# Substitutions in a minibinder against a Rhodobacterales MPN domain-containing protein

Target: MDRPDLHFTSEAGATVTVTAKAFATMAEFAGKRSQRETGGILIGHYSDDLTSARIETASDEPPDSRAGRTWFVRGQVGLAGILEQAWREGRYYLGEWHSHPGASPAPSGQDLSAIAKMARHPTFMCHRPILVIIGGNFPQRPLVSATLAGKTGLTTRLSSALYCDKDERLLR

Starting binder, 75 residues: NKKEAENEFEEKQRELRERAYDEGMSHDEVMEEFEELKEEFKEKMRENGLANSEDEMRSTVEELTALFFMMMPRR

Backbone model:
């Protein structure tokens, strides 16, 4: 049985959905690496008006990634192939994810600086990368945060929707 | 030189991204043109001896390829 999707919103009306599949994937990868952070990239779609994003896939960590218990630096090996395949399927890079094992999913200042730096890059035209952090205890009791980075480098922490489908209350 | 070849490849990537957005290129059309750019870059690097190893070539191409798709405009 599939778990329900996770829904996040801003007061300005931006929404991010993390599909149950993408969430399960992040929880699985994080659970395999309980003594350090891990992470990868997020892939999916934006709505036509660019106010909503649907995260459909989360990658495993590239083998050249580096991590400790409280930090993660994503590598790049294998991402080209992942992104090429996503493109053939009509899907797009949406942002980054990483884990905070046994800890709050709140982004650190370093986490916010990294995603903001990507958003400010001149060649990331009209792009608003999403940062998803999975914390807590994997896979049974994960906690999740989502943050949007804007072109000016401003980051916005999103609120989880209280009710997203039949199992929404369990995701609070 | 190597930096000039990389800059040219990146410039052609940017031009392709802009055209894909402005002209509504299909995903297949973008993929075909990007593959041509990638092969052109590899050939230029090999012909001019601009990569220190095949591993360096592969790593550079993979990094620039990932950036291309990360920078594609939303549709």
């Amino acid at each position: 049985m599939d778990r329900p999707d996770l829904h996040f919103t801003s007061e300005a009306g931006a929404t991010v959905t993390v599909t149950a599949k993408a969430f399960a994937t992040m929880a699985e990868f994080a659970g395999k690496r309980s003594q350090r952070e891990t992470g990868g990239i997020l892939i999916g779609h934006y709505s036509d008006d660019l106010t909503s994003a649907r995260i459909e896939t989360a990658s495993d960590e590239p083998p050249d990634s580096r991590a400790g218990r409280t930090w993660f630096v994503r590598g790049q090996v294998g991402l080209a192939g992942i992104l090429e395949q996503a493109w053939r399927e009509g899907r797009y890079y949406l942002g980054e994810w990483h884990s905070h094992p046994g800890a709050s999913p709140a982004p650190s200042g370093q986490d916010l600086s990294a995603i903001a730096k990507m958003a400010r890059h001149p060649t990331f035209m009209c792009h608003r990368p999403i940062l998803v952090i999975i914390g807590g205890n994997f896979p049974q009791r994960p906690l999740v945060s989502a943050t949007l980075a804007g072109k000016t480098g401003l980051t916005t922490r999103l609120s989880s929707a209280l009710y997203c489908d039949k199992d929404e209350r369990l995701l609070r | 030189n190597k930096k000039e070849a990389e800059n040219e490849f990146e410039e052609k990537q940017r031009e392709l991204r802009e055209r894909a957005y402005d002209e509504g290129m299909s995903h297949d059309e973008v993929m075909e043109e990007f593959e041509e750019l990638k092969e052109e870059f590899k050939e230029k690097m090999r012909e001019n001896g601009l990569a220190n190893s095949e591993d360096e070539m592969r790593s550079t191409v993979e990094e620039l390829t990932a950036l291309f798709f990360m920078m594609m405009p939303r549709r």

The site on the target combined a helical face (L79, A80, L83, E84, W87, R88), three strand tyrosines (Y46, Y92, Y93) and loops carrying L50, Q76 to G78 and T123 to C126. The binder met it with helix 2, helix 3 and the loop that follows.

All structures and changes in binding described here were computed, not measured. Each variant was made from the baseline, meaning the best design up to that point, and compared with it.

## 1. E63Q

Binder E63, in helix 3, only grazed target Q76. According to the prediction, E63Q made the binder no better or worse at holding the target. Glutamine grazed the same residue, suggesting that the negative charge mattered little at this edge. The baseline was unchanged.

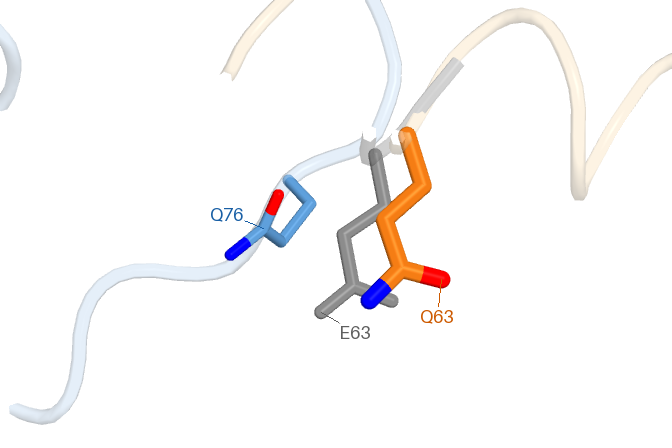
E63Q beside target Q76, with the old side chain in gray, the new one in orange and target residues in blue. Throughout, dashed lines are the polar contacts of just the one model drawn; the discussion ignores those that don't recur across predictions.

## 2. M70L/R74E

Binder M70, in helix 3, rested on target L83 and Y93. In the following loop, binder R74 lay against target Y46 and L50 and hydrogen-bonded to the C126 backbone. The computed call for M70L/R74E was that binding went sharply down.

L70 added contacts with target F124 and the M125 backbone, while E74 hydrogen-bonded to Y46 but gave up L50 and C126. Branched leucine may have fitted less well than flexible methionine, or an acid may have suited the loop poorly. Neither substitution was kept.

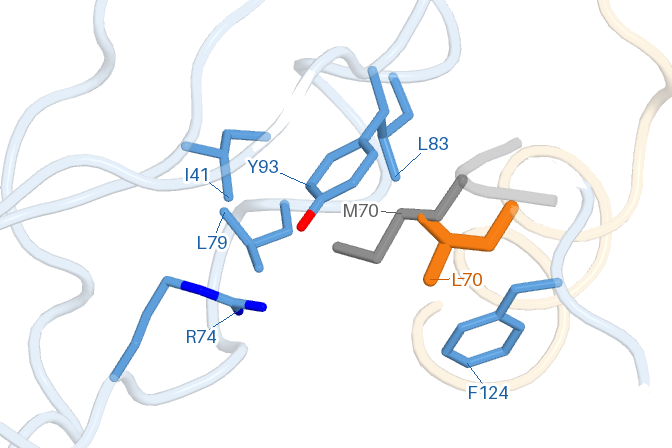
M70L among target L79, L83, Y93 and F124.

## 3. H27K/P73Q

Binder H27, in helix 2, touched target W87, G90 and Y92, with hydrogen bonds to W87 and Y92. Binder P73, in the loop, brushed Y92. Applied to this binder, H27K/P73Q was predicted to be beneficial for binding.

K27 lost those hydrogen bonds and lay along target W87 and R88, while Q73 lightly touched Y92, F124, C126 and H127. Binder R74 also gained a salt bridge to target D48. Removing proline may have let the loop settle differently, but neither substitution was tested alone. The pair became the baseline.

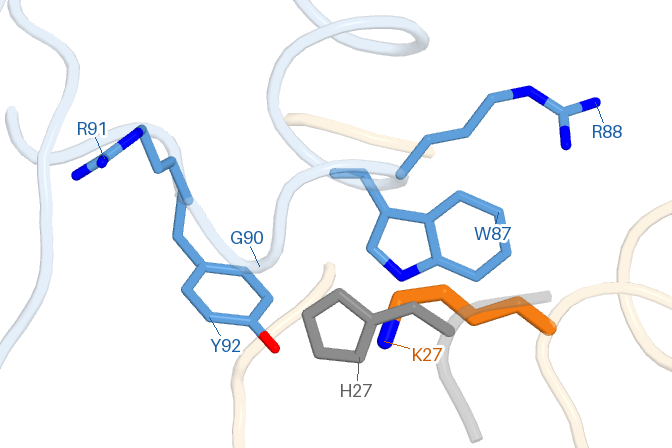
H27K near target W87, R88, G90 and Y92.

## 4. M31L

Binder M31, in helix 2, leaned on target E84 and W87. With M31L, the modelled binder ended up binding about as well as before. Leucine kept both contacts and reached R88, so either medium-sized nonpolar side chain seemed adequate. The baseline retained methionine.

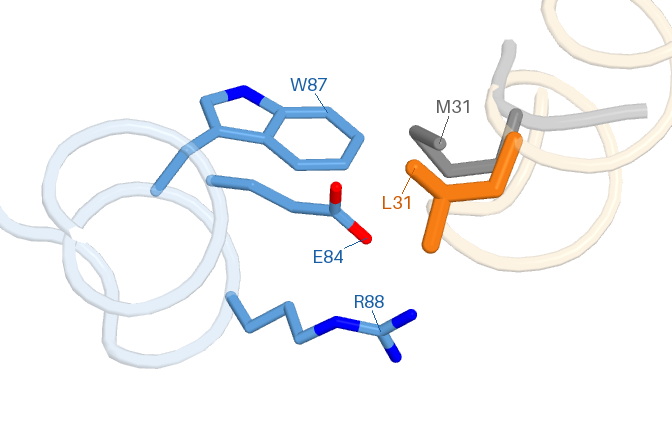
M31L against target E84, W87 and R88.

## 5. R17D/V30L

Binder R17, in helix 1, skimmed target T123, and binder V30, in helix 2, sat against W87. The prediction placed R17D/V30L level with the baseline. D17 had no lasting target contact, and L30 still covered W87. The lost contact was probably marginal, and the extra carbon at position 30 found no new partner. The pair was set aside.

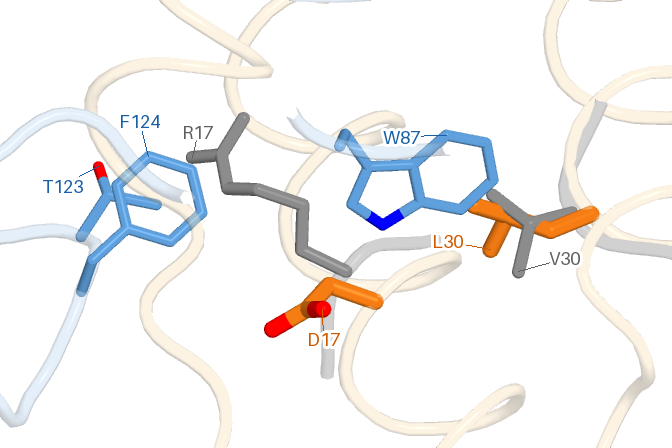
V30L and R17D with target W87, T123 and F124.

## 6. M71N

Binder M71, at the end of helix 3, lay across target H121, T123 and F124. According to the prediction, M71N made the binder better at holding the target.

Asparagine hydrogen-bonded to the backbone of target T123 and M125 and also rested against M125. Nearby, binder M70 gained contact with F124, and binder Q73 hydrogen-bonded to the Y93 backbone. The target loop apparently offered backbone groups that a short amide could satisfy and methionine could not. This variant became the baseline.

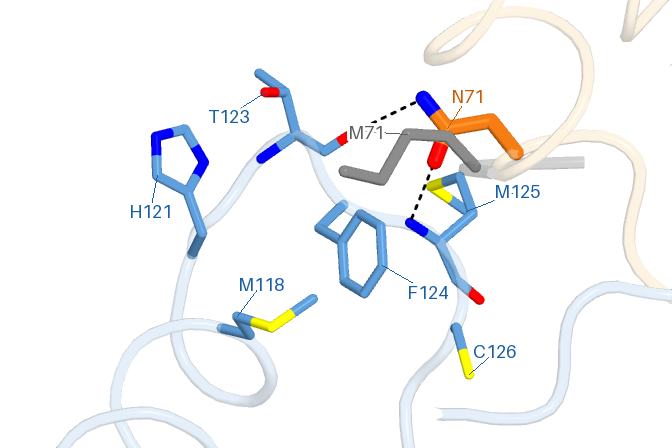
M71N beside target H121, T123, F124 and M125.

## 7. K27W/A66M

Binder K27 touched target W87 and R88, and binder A66, in helix 3, faced L79 and A80. For K27W/A66M, the call was a large drop in predicted binding.

W27 kept the same partners and M66 additionally reached target Q76, but binder E62 lost contact with V77. A long side chain in place of alanine may have pushed helix 3 away, though the tryptophan could also have been responsible. Both were discarded.

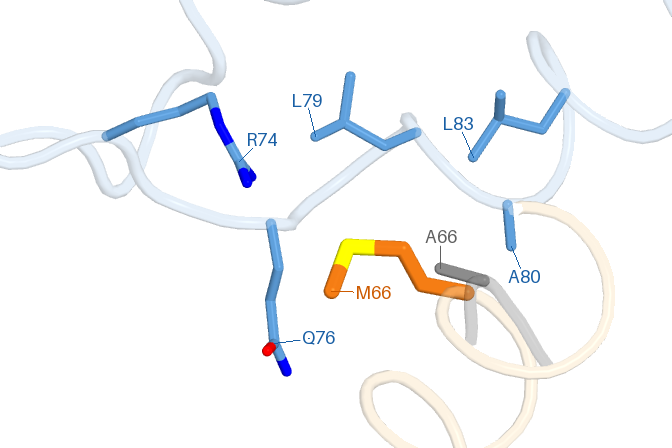
A66M facing target Q76, L79, A80 and L83.

## 8. S59A

Binder S59, in helix 3, had no persistent contact with the target. S59A was predicted to be neutral for binding. Alanine made no contact either, and its greater helix preference brought no evident benefit. Serine stayed.

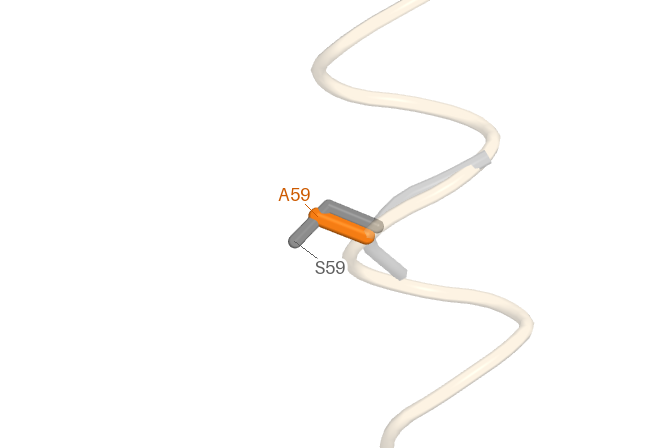
S59A, with no target residue close enough to be drawn.

## 9. N71Q

Binder N71 held the backbone of target T123 and M125 through hydrogen bonds. As for N71Q, the binder ended up binding worse in the model.

Glutamine merely touched T123, and both hydrogen bonds disappeared. So did the contact of binder M70 with target F124 and a salt bridge from binder D28 to target R88. One extra methylene probably carried the amide past its partners. The baseline kept asparagine.

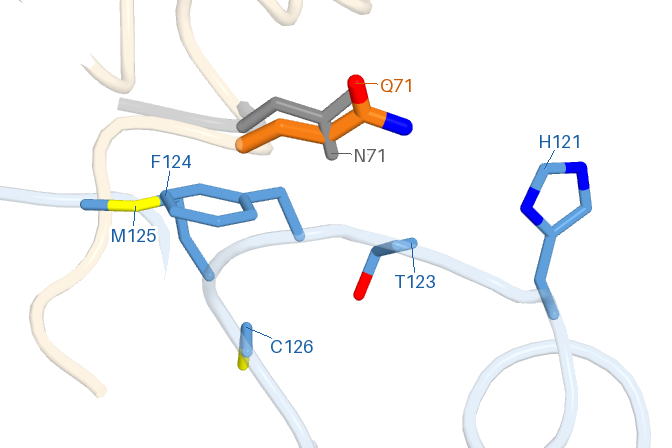
N71Q near target T123, F124 and M125.

## 10. R17F

Binder R17 now made only glancing contact with target M125. R17F fell below the baseline in predicted binding. Phenylalanine touched M125 just as lightly, so the contacts did not explain the decline. It was not carried forward.

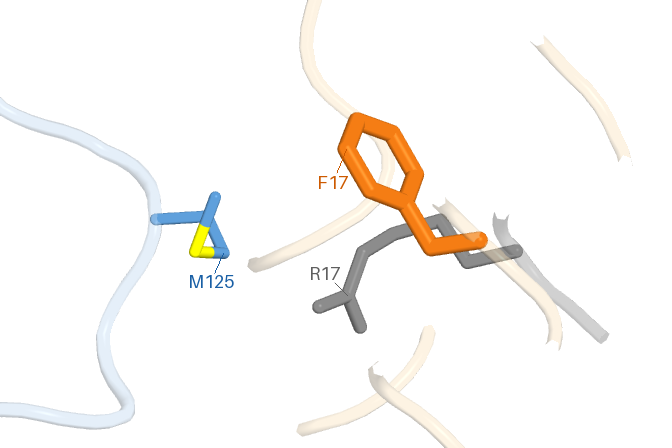
R17F next to target M125.

## 11. E62Y/E63K

In helix 3, binder E62 rested on target V77 and hydrogen-bonded to the G78 backbone, while binder E63 lay against Q76. According to the prediction, E62Y/E63K made the binder worse at holding the target.

K63 kept its contact with Q76, but Y62 lost both interactions and only brushed A80. A carboxylate suits the exposed backbone NH groups near the start of a helix, so losing E62 was a plausible cause, although the charge reversal at 63 may have contributed. The baseline stood.

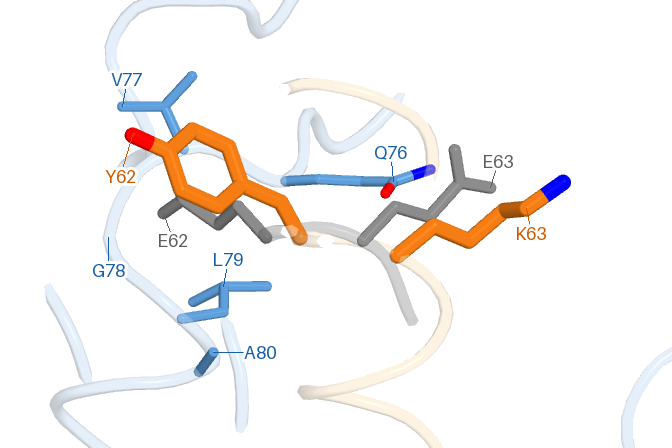
E62Y and E63K beside target Q76, V77, G78 and A80.

## 12. E63L/N71D

Binder E63 touched target Q76, and binder N71 bridged the backbone of T123 and M125. The call for E63L/N71D was that computed binding went far down.

L63 still touched Q76. D71 kept the hydrogen bond to M125 but lost the one to T123, and binder Q73 traded its backbone partner from target Y93 to Y46. Aspartate has the shape of asparagine but lacks its side-chain donor and is costly to bury. That could explain the loss, though E63L was not tested separately. Neither was kept.

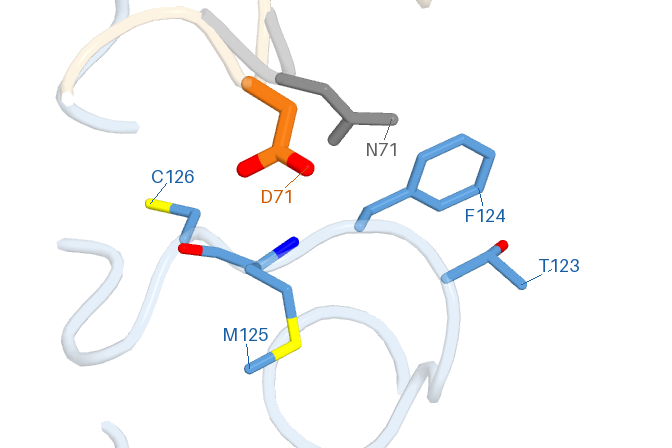
N71D beside target T123, F124, M125 and C126.

## 13. M31L/M70F

Binder M31 lay on target E84 and W87, and binder M70 nestled among L83, Y93 and F124. Applied to this binder, M31L/M70F was predicted to be detrimental to binding.

Both new residues kept the same partners, while the salt bridge from binder D28 to target R88 was lost. M31L alone had been neutral on an earlier baseline, which pointed toward M70F. A rigid ring may have fitted this hydrophobic patch less well than methionine. The pair was dropped.

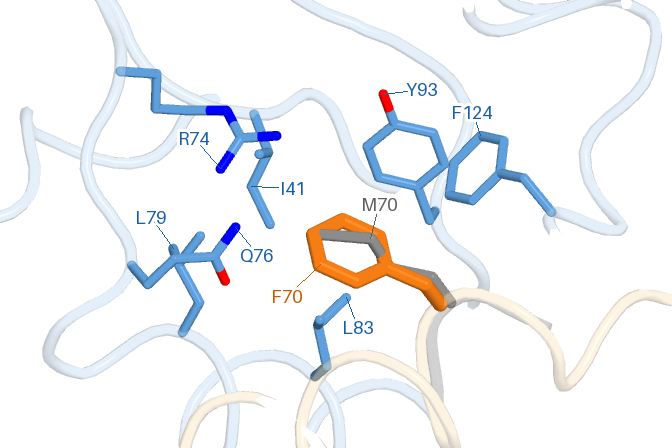
M70F among target L79, L83, Y93 and F124.

## 14. D28E/F69M

Binder D28, in helix 2, formed a salt bridge with target R88. Binder F69, in helix 3, covered L83, E84 and W87. With D28E/F69M, the binder ended up with weaker predicted binding.

E28 scarcely touched R88. M69 kept all three partners but lacked a broad aromatic face, and binder A66 lost contact with target L79. Either the missing ion pair or looser packing could have been the cause. The baseline was unchanged.

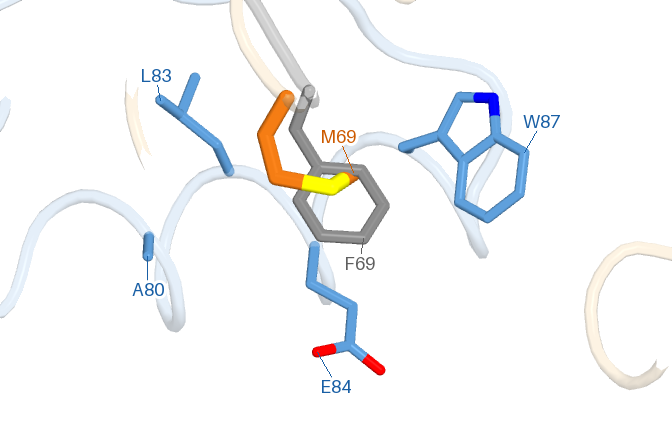
F69M against target L83, E84 and W87.

## 15. R19K/R74P

Binder R19, in helix 1, made no regular target contact. Binder R74 hydrogen-bonded to the backbone of target S47, paired with D48 and touched Y92. The prediction placed R19K/R74P above the baseline.

K19 remained away from the target. P74 gave up the polar interactions and settled against target Y46, L50 and Y92, while binder Q73 gained a hydrogen bond to Y46. Proline was the likelier contributor, since its nonpolar ring suits that patch and may have stiffened the loop, but it was not tested alone. Both substitutions entered the baseline.

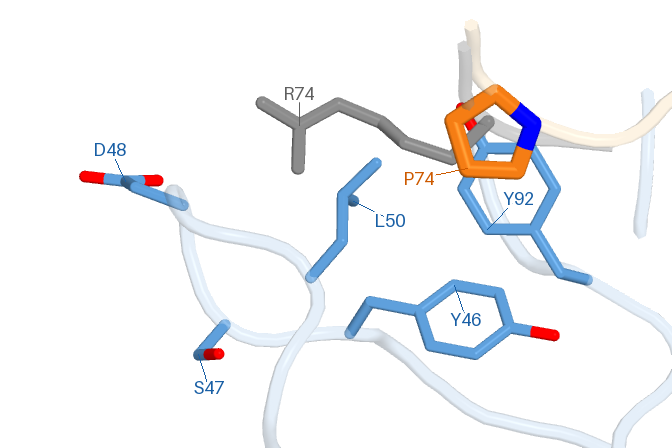
R74P with target Y46, S47, D48, L50 and Y92.

## 16. M31W/N71Y

Binder M31 contacted target E84 and W87, and binder N71 was hydrogen-bonded to the T123 and M125 backbone. According to the prediction, M31W/N71Y left the binder worse at holding the target.

W31 touched only target R88, and Y71 lay on T123 and F124 without either hydrogen bond. Both rings were probably too bulky to reproduce the original contacts, and their effects could not be separated. Neither was retained.

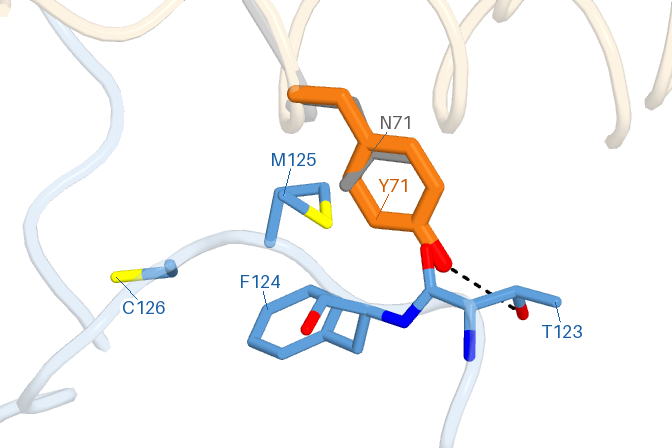
N71Y near target T123, F124 and M125.

## 17. K3E/R58N

Binder K3, in helix 1, and R58, in helix 3, had no sustained contact with the target. The call for K3E/R58N was that predicted binding stayed flat. Neither replacement engaged the target, and the shift toward negative charge apparently mattered little at these positions. The baseline was kept.

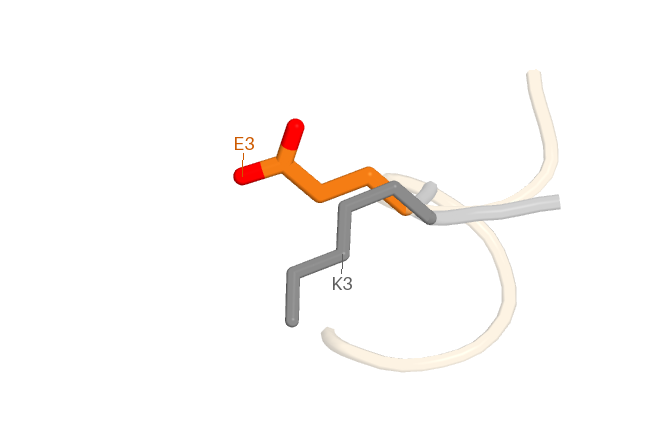
K3E, with no target residue near enough to appear.

## The best design

Variant 15 was the best overall, carrying R19K/H27K/M71N/P73Q/R74P. It was predicted to bind far better than the starting design, and its interface was modelled with confidence.

Final binder: NKKEAENEFEEKQRELREKAYDEGMSKDEVMEEFEELKEEFKEKMRENGLANSEDEMRSTVEELTALFFMNMQPR

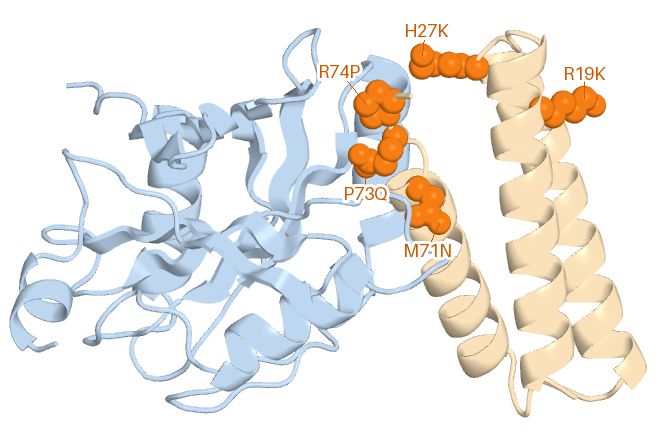
The whole final complex, with the target in pale blue, the binder in pale orange and side chains that differ from the start as orange spheres.

## What this target wants from a binder

The predictions favored a hydrophobic center with closely fitted polar groups around it. Binder F69 and M70 covered target L83 and its neighbors, with a small A66 facing L79 and A80. Binder K27, V30, M31 and M72 gathered around target W87, and leucine was tolerated at 30 and 31.

The clearest preference was for asparagine at binder position 71, hydrogen-bonded to the backbone of target T123 and M125. It outperformed both methionine and glutamine in single substitutions. The best model also used binder E62 to engage the backbone of target G78 and L79, Q73 to hydrogen-bond with Y46 and Y93, and P74 to fill the patch formed by Y46, L50 and Y92.

The predictions argued against an aromatic residue at binder position 17. More tentatively, because the evidence came from paired substitutions, they disfavored extra bulk at 66, large rings at 27, 31, 62, 70 and 71, acids at 71 and 74, and replacing D28, F69 or M70. The substitutions tried at 3, 58 and 59, away from the interface, left predicted binding about the same.